Side-chain swaps in a minibinder against 5-formyltetrahydrofolate cyclo-ligase

The target is 5-formyltetrahydrofolate cyclo-ligase from Gammaproteobacteria.

Target sequence: MPASQKRSLRQFYRAARRALSDDCQRRHARTVAEEISKRLADDATVAAYLARDGEVDLGNLIERCWQRGISVAVPVLLHREMRFAAYRRAEPVRANRFGIDEPSIPEFVTPDVVLTPLVAFDGQGRRLGMGGGYYDRYFNAPPIAKRIGIAHECQRADGLPSAPTDVALTDVVTENGWQSF

Starting binder sequence: MKLPGLSEEQLEKALDKIAGDPKIKTLNKLRGALWLEVMDLPDVDFDGFEKWFDKNYREIERAYRAR

Folding the sequences together gives this model.
Amino acid sequence: MPASQKRSLRQFYRAARRALSDDCQRRHARTVAEEISKRLADDATVAAYLARDGEVDLGNLIERCWQRGISVAVPVLLHREMRFAAYRRAEPVRANRFGIDEPSIPEFVTPDVVLTPLVAFDGQGRRLGMGGGYYDRYFNAPPIAKRIGIAHECQRADGLPSAPTDVALTDVVTENGWQSF
Amino acid sequence: MKLPGLSEEQLEKALDKIAGDPKIKTLNKLRGALWLEVMDLPDVDFDGFEKWFDKNYREIERAYRAR
């Protein structure tokens, strides 16, 4: 049974990323923003997340996208499903049941690229999430999007358990650069 | 105010960890922050946490704000 193993791994890697200093977090966020920004098409629709719990902050990347006219979307949780809604500068937001801000009046879109939060990832593109299954359920439905994991290098694991419904990353970006799987 | 797998000591520790956070201004922000601190405890699951929070939110918020 992988549930207790997943819980222990989650505790370990969450602690590692939460222990990073503010300076490390800022440096990692800038590097990740640069690595992603130089690979985004001008007509892309990019799904970002609003960082919490020591996740790599995407604020710099989102601002760069807006300055270039690239469409940005963020998650909206609908019971057990997740969709993405257009995210525009200065538009009103409201916290969902997990305390994560969502556009108050969502305009749903289909992203080309999904910047995927995670607790841990491995060398084969497997990922360990927070346990809600929202990204796995999203990725198991068409259309197929580029699934780019966003992480600090300290979140790299030697191997992770997987289930048949888990969907692997296509790429990962850390402060050490971009890696395709 | 009882959630299986969450002792009073564990709840107090979790509330202490999120105390004073200026972003926690609504019940949904409190719910989300508290869930992050307790989600990895061995016998806590999301459905149980949701029901417990919905039933006890006044007491939880009072305990949080008293810090």

All structures and binding effects described here are computed, and none has been measured.

The first variant, R31M/G32W/M39Q, alters the binder's second helix, where Arg31 lies against the target's Arg97, Gly32 grazes its Arg52 and Arg97 to Gly99, and Met39 rests on its Arg14 and Met130. Bearing these swaps, the binder is predicted to bind far less strongly. No reliable bound arrangement emerges. Tryptophan may be too large for the space over Gly32, but the three effects cannot be separated.

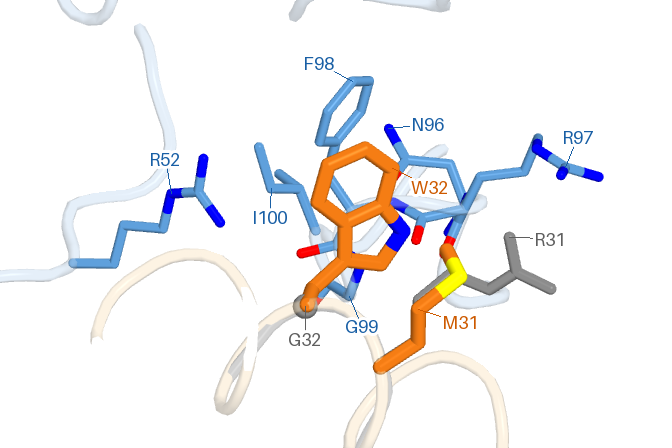
G32W and R31M overlaid on the earlier pose near target Arg52 and Asn96 to Ile100, with old side chains gray, new ones orange and target residues blue. Each close-up shows one of several predicted models, with close polar atoms joined by dashes; the discussion ignores those that don't recur across predictions.

L41F replaces a leucine at the end of the second helix that only brushes the target's Arg7. The swap is expected to make the binder bind better, and it is carried forward. Phenylalanine makes no more contact than leucine did, so the interface offers no explanation.

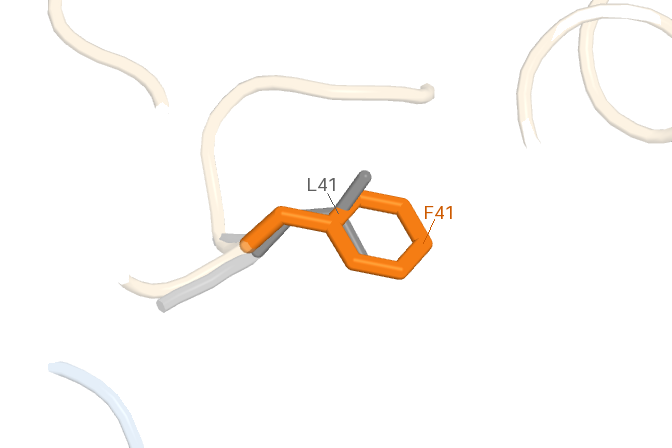
L41F, with no target residue near enough to be drawn.

R31K shortens the binder side chain lying against the target's Arg97. Predicted binding improves on the best design so far, and the swap is kept. Lys31 scarcely reaches Arg97, and the binder's Lys29 stops resting on target Gly99. With the charge preserved and no contact added, the source of the gain is unclear.

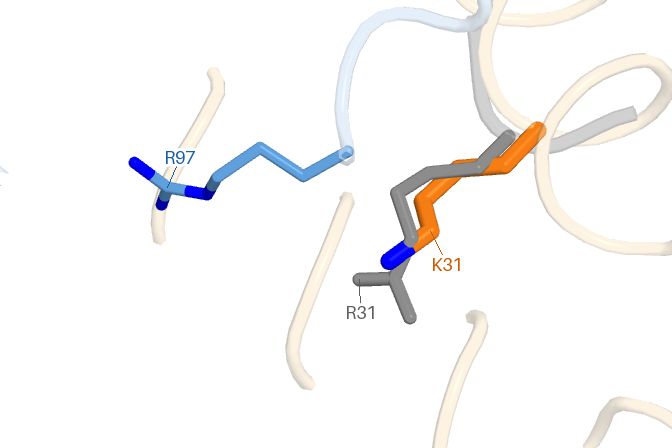
R31K beside target Arg97.

K31D/G32L/D40L changes the binder's Lys31 and Gly32, which skim the target's loop around Phe98, and Asp40, which touches target Gln11 and forms a salt bridge with Arg14. Modeling suggests a large loss of affinity. The binder finds no dependable placement. Crowding by leucine at position 32 is plausible, although either other swap could contribute.

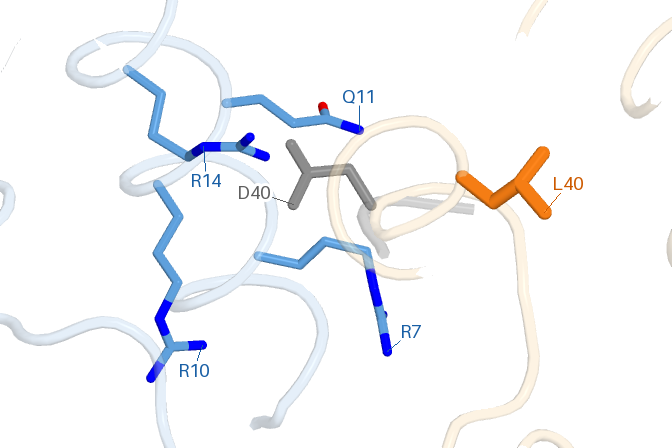
D40L overlaid on the earlier pose, with target Arg7, Arg10, Gln11 and Arg14.

F46K replaces a ring in the binder's third helix that sits against the target's Arg97 and Phe98. For this binder, the swap is predicted to hinder binding severely. Lys46 holds no lasting contact, and packing is also lost between binder Lys29 and target Ala95, and binder Met39 and target Arg14. The ring probably supplies a nonpolar surface that a flexible, positive side chain cannot provide next to an arginine.

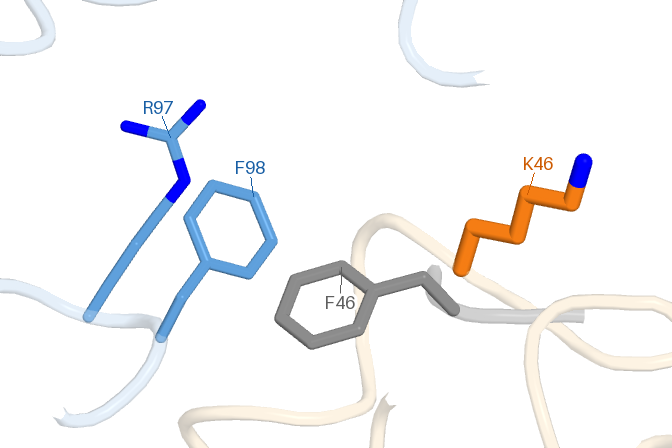
F46K with target Arg97 and Phe98.

L36K alters a second-helix leucine whose side chain lies on the target's Arg52 and Asp53 and whose backbone hydrogen-bonds to its Arg14. Here, computed binding gets much worse. No trustworthy complex is obtained. The likely cause is the exchange of nonpolar packing for a positive charge among target arginines.

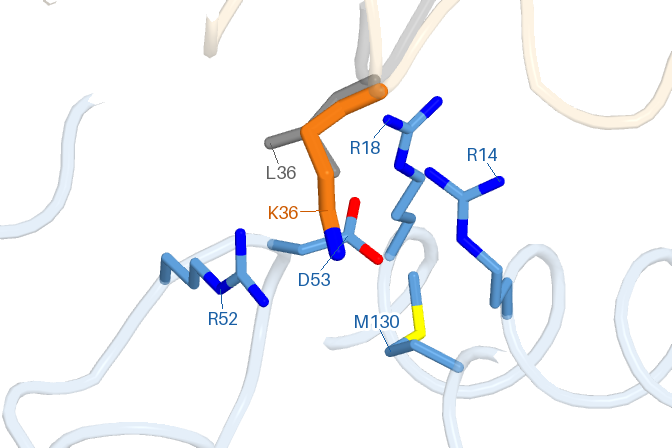
L36K with target Arg14, Arg18, Arg52, Asp53 and Met130.

L27K/P42I/K51A changes the binder's Leu27 and Lys51, neither in steady contact with the target, and the loop residue Pro42, which just reaches target Arg7. With these swaps, the binder is predicted to bind more strongly, and all three are retained. The backbone of Ile42 hydrogen-bonds to Arg7, binder Lys29 again rests on target Gly99, and positions 27 and 51 remain out of contact. Removing proline may let the loop settle more favorably, but no swap can be credited individually.

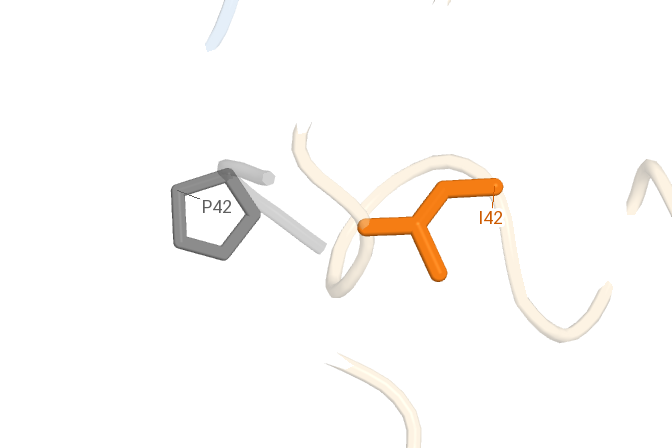
P42I, with the old binder overlaid on the new pose and no target residue within drawing distance.

K31E/D40R/D47K reverses three binder charges. Lys31 grazes the target's Arg97, Asp47 forms a salt bridge with that arginine, and Asp40 touches target Gln11 and pairs with Arg14. The combination is expected to make the binder bind far worse. It has no convincing docked position. Two acidic partners of target arginines have become positive, so repulsion is a reasonable inference, though the share of each swap is unknown.

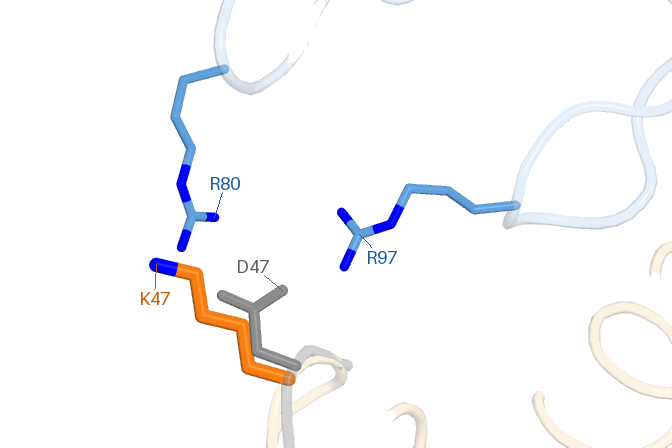
D47K overlaid on the earlier pose, with target Arg80 and Arg97.

E50L replaces a third-helix glutamate that lies along the target's Arg97 and forms a salt bridge with it. Predicted binding is much weaker than for the best design so far. Leu50 hardly meets Arg97, and the backbone of binder Asp40 loses its hydrogen bond to target Gln11. This arginine appears to need a negative partner here, even with binder Asp47 nearby.

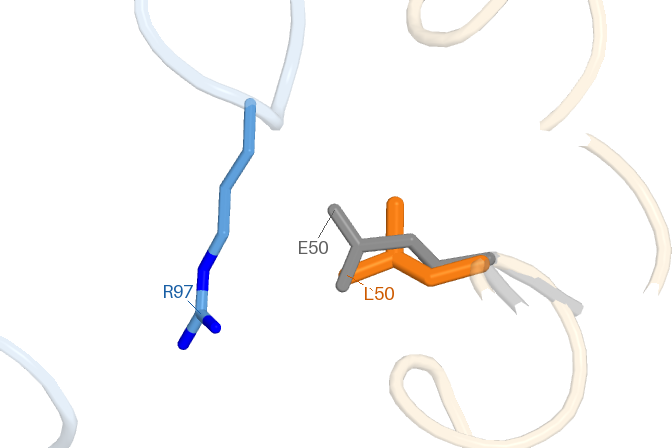
E50L beside target Arg97.

M39F/D47E/E50R changes the binder's Met39, which rests on target Arg14 and Met130, and its Asp47 and Glu50, both paired with target Arg97. Modeling indicates that the binder loses much of its affinity. Phe39 keeps Met130 but trades Arg14 for Arg10, Glu47 preserves its salt bridge, and Arg50 brings a like charge against Arg97. Binder Lys29 also leaves target Gly99. The reversal at position 50 is the leading suspect, given E50L, but it is not isolated.

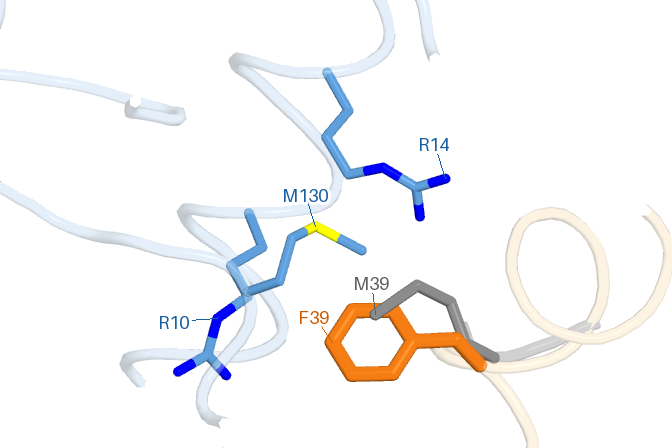
M39F with target Arg10, Arg14 and Met130.

L36K is now made in the design carrying L27K/P42I/K51A, where binder Leu36 still lies on the target's Arg52 and Asp53. The swap is predicted to hinder binding greatly. This time a bound arrangement is available: Lys36 retains the backbone hydrogen bond to target Arg14 and touches Asp53, but its charge sits close to Arg52, on which it no longer packs. Repulsion and lost packing would account for both results with lysine.

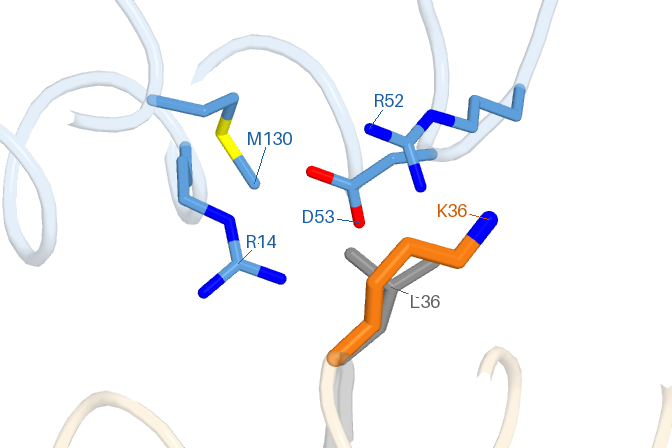
L36K with target Arg14, Arg52, Asp53 and Met130.

D43E lengthens a binder loop residue that forms a salt bridge with the target's Arg7. In this case, computed binding stays about where it was, and the swap is not adopted. Glu43 has no persistent target contact, which suggests that the bridge contributes little.

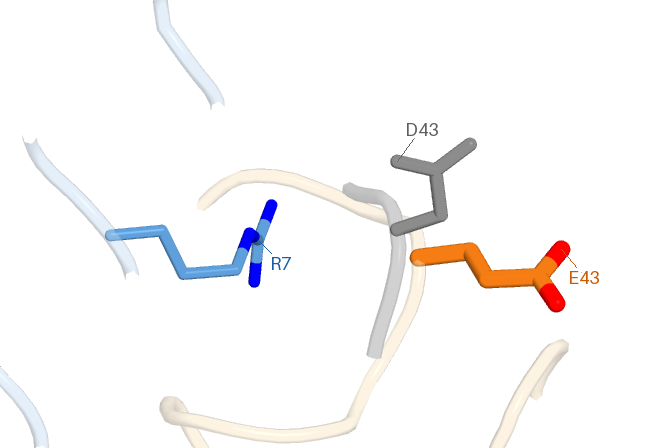
D43E beside target Arg7.

K31R restores the binder's original arginine in place of a lysine that skims the target's Arg97. Bearing this swap, the binder is predicted to bind with about the same strength, so lysine stays. Arg31 hydrogen-bonds to the backbone of Arg97, and the backbone of binder Asp40 gains a bond to target Arg7. The earlier advantage of lysine evidently does not hold in every background, and the contacts do not show why.

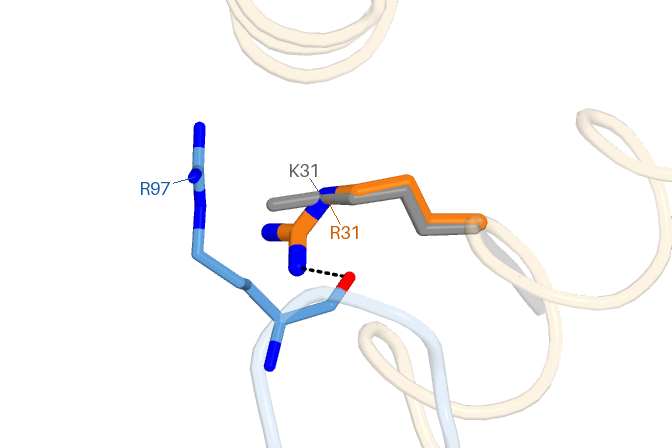
K31R beside target Arg97.

D40Q neutralizes the binder aspartate that pairs with target Arg14 and meets Gln11 through packing and a backbone hydrogen bond. The change is expected to make little difference to binding and is set aside. Gln40 only brushes target Arg7 and Gln11. The salt bridge therefore seems dispensable, and its loss alone is unlikely to explain the variants containing D40L or D40R.

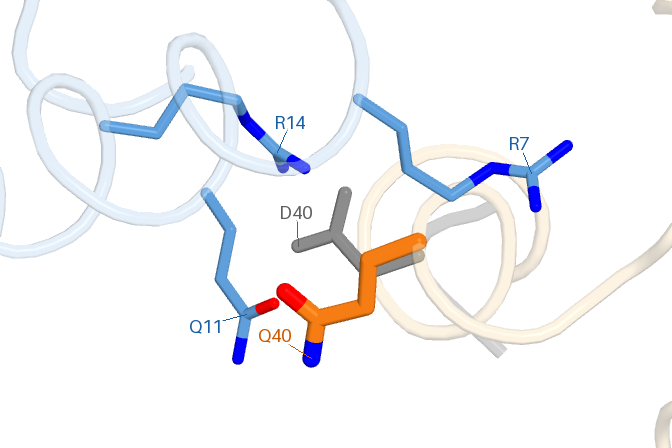
D40Q with target Arg7, Gln11 and Arg14.

M39L places a branched side chain where binder Met39 rests on the target's Arg14 and Met130. Predicted binding is essentially level with the best design so far, which keeps methionine. Leu39 stays on Arg14 but leaves Met130, and binder Lys29 comes off target Gly99, while the binder backbone at positions 39 and 40 gains hydrogen bonds to target Arg7. These changes may offset one another, with a similarly sized nonpolar residue being sufficient.

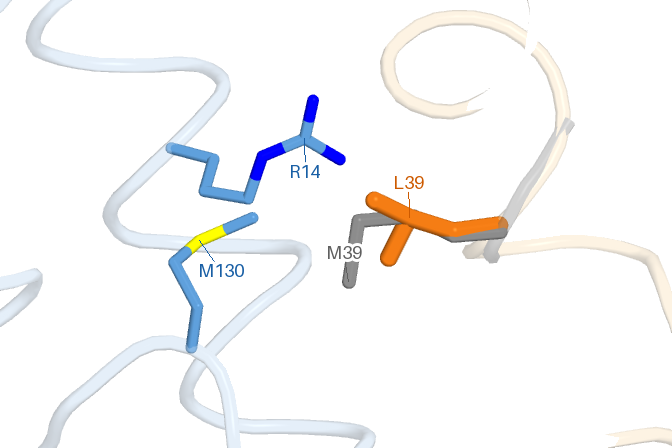
M39L with target Arg14 and Met130.

Q10E adds a negative charge to the binder's first helix, at a position without steady target contact. Modeling suggests that the binder roughly retains its affinity, and the swap is not taken up. Glu10 also stays clear of the target, presumably too distant to benefit from its arginines.

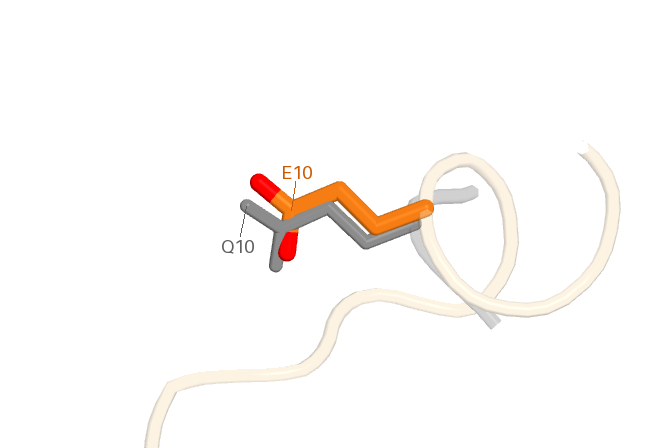
Q10E, with no target residue close enough to appear.

G32F puts a ring where the binder's glycine lightly touches target Phe98 and Gly99. For this binder, the swap is predicted to impair binding sharply. Phe32 packs against target Arg52 and Phe98, and binder Asn28 gains contact with target Arg97. However, binder Asn28 and Lys29 lose their hydrogen bonds to the target backbone at Ala95 and Gly99, respectively, and Lys29 leaves Ala95. The ring probably wedges the helix away, consistent with the variants containing tryptophan or leucine here.

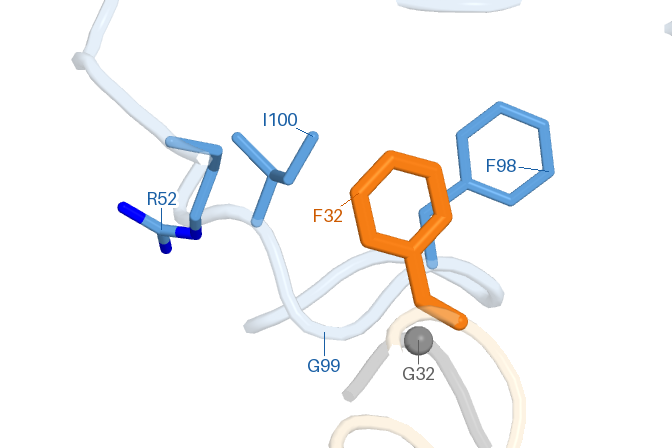
G32F with target Arg52, Phe98, Gly99 and Ile100.

The best design overall carries L27K/R31K/L41F/P42I/K51A. It is predicted to bind far better than the starting design, with a confidently modelled interface.

Final binder sequence: MKLPGLSEEQLEKALDKIAGDPKIKTKNKLKGALWLEVMDFIDVDFDGFEAWFDKNYREIERAYRAR

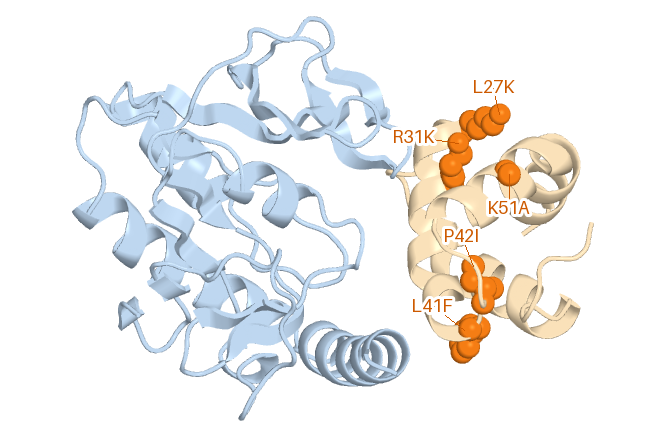
The whole final complex, with the target pale blue, the binder pale orange and side chains that differ from the start shown as orange spheres.

The predictions favor a binder that combines nonpolar packing with well-placed acidic groups on this arginine-rich surface. The clearest preferences are for leucine at binder position 36 against target Arg52 and Asp53, phenylalanine at 46 against Arg97 and Phe98, and glutamate at 50 paired with Arg97. Glycine at 32 appears to let binder Asn28 and Lys29 reach the target backbone at Ala95, Asn96 and Gly99. Those two residues were never varied, nor was binder Glu37, which pairs with target Arg18, and binder Asp47, another partner of Arg97, was never changed alone.

There is more latitude elsewhere in the binder: position 39 accepts methionine or leucine, 31 lysine or arginine, 40 aspartate or glutamine, and 43 either acidic residue. The predicted gains come from swaps at or beyond the edge of the interface, including Phe41 and the set containing Ile42. The changes to avoid are bulk at 32, lysine at 36 or 46, and loss of the negative charge at 50.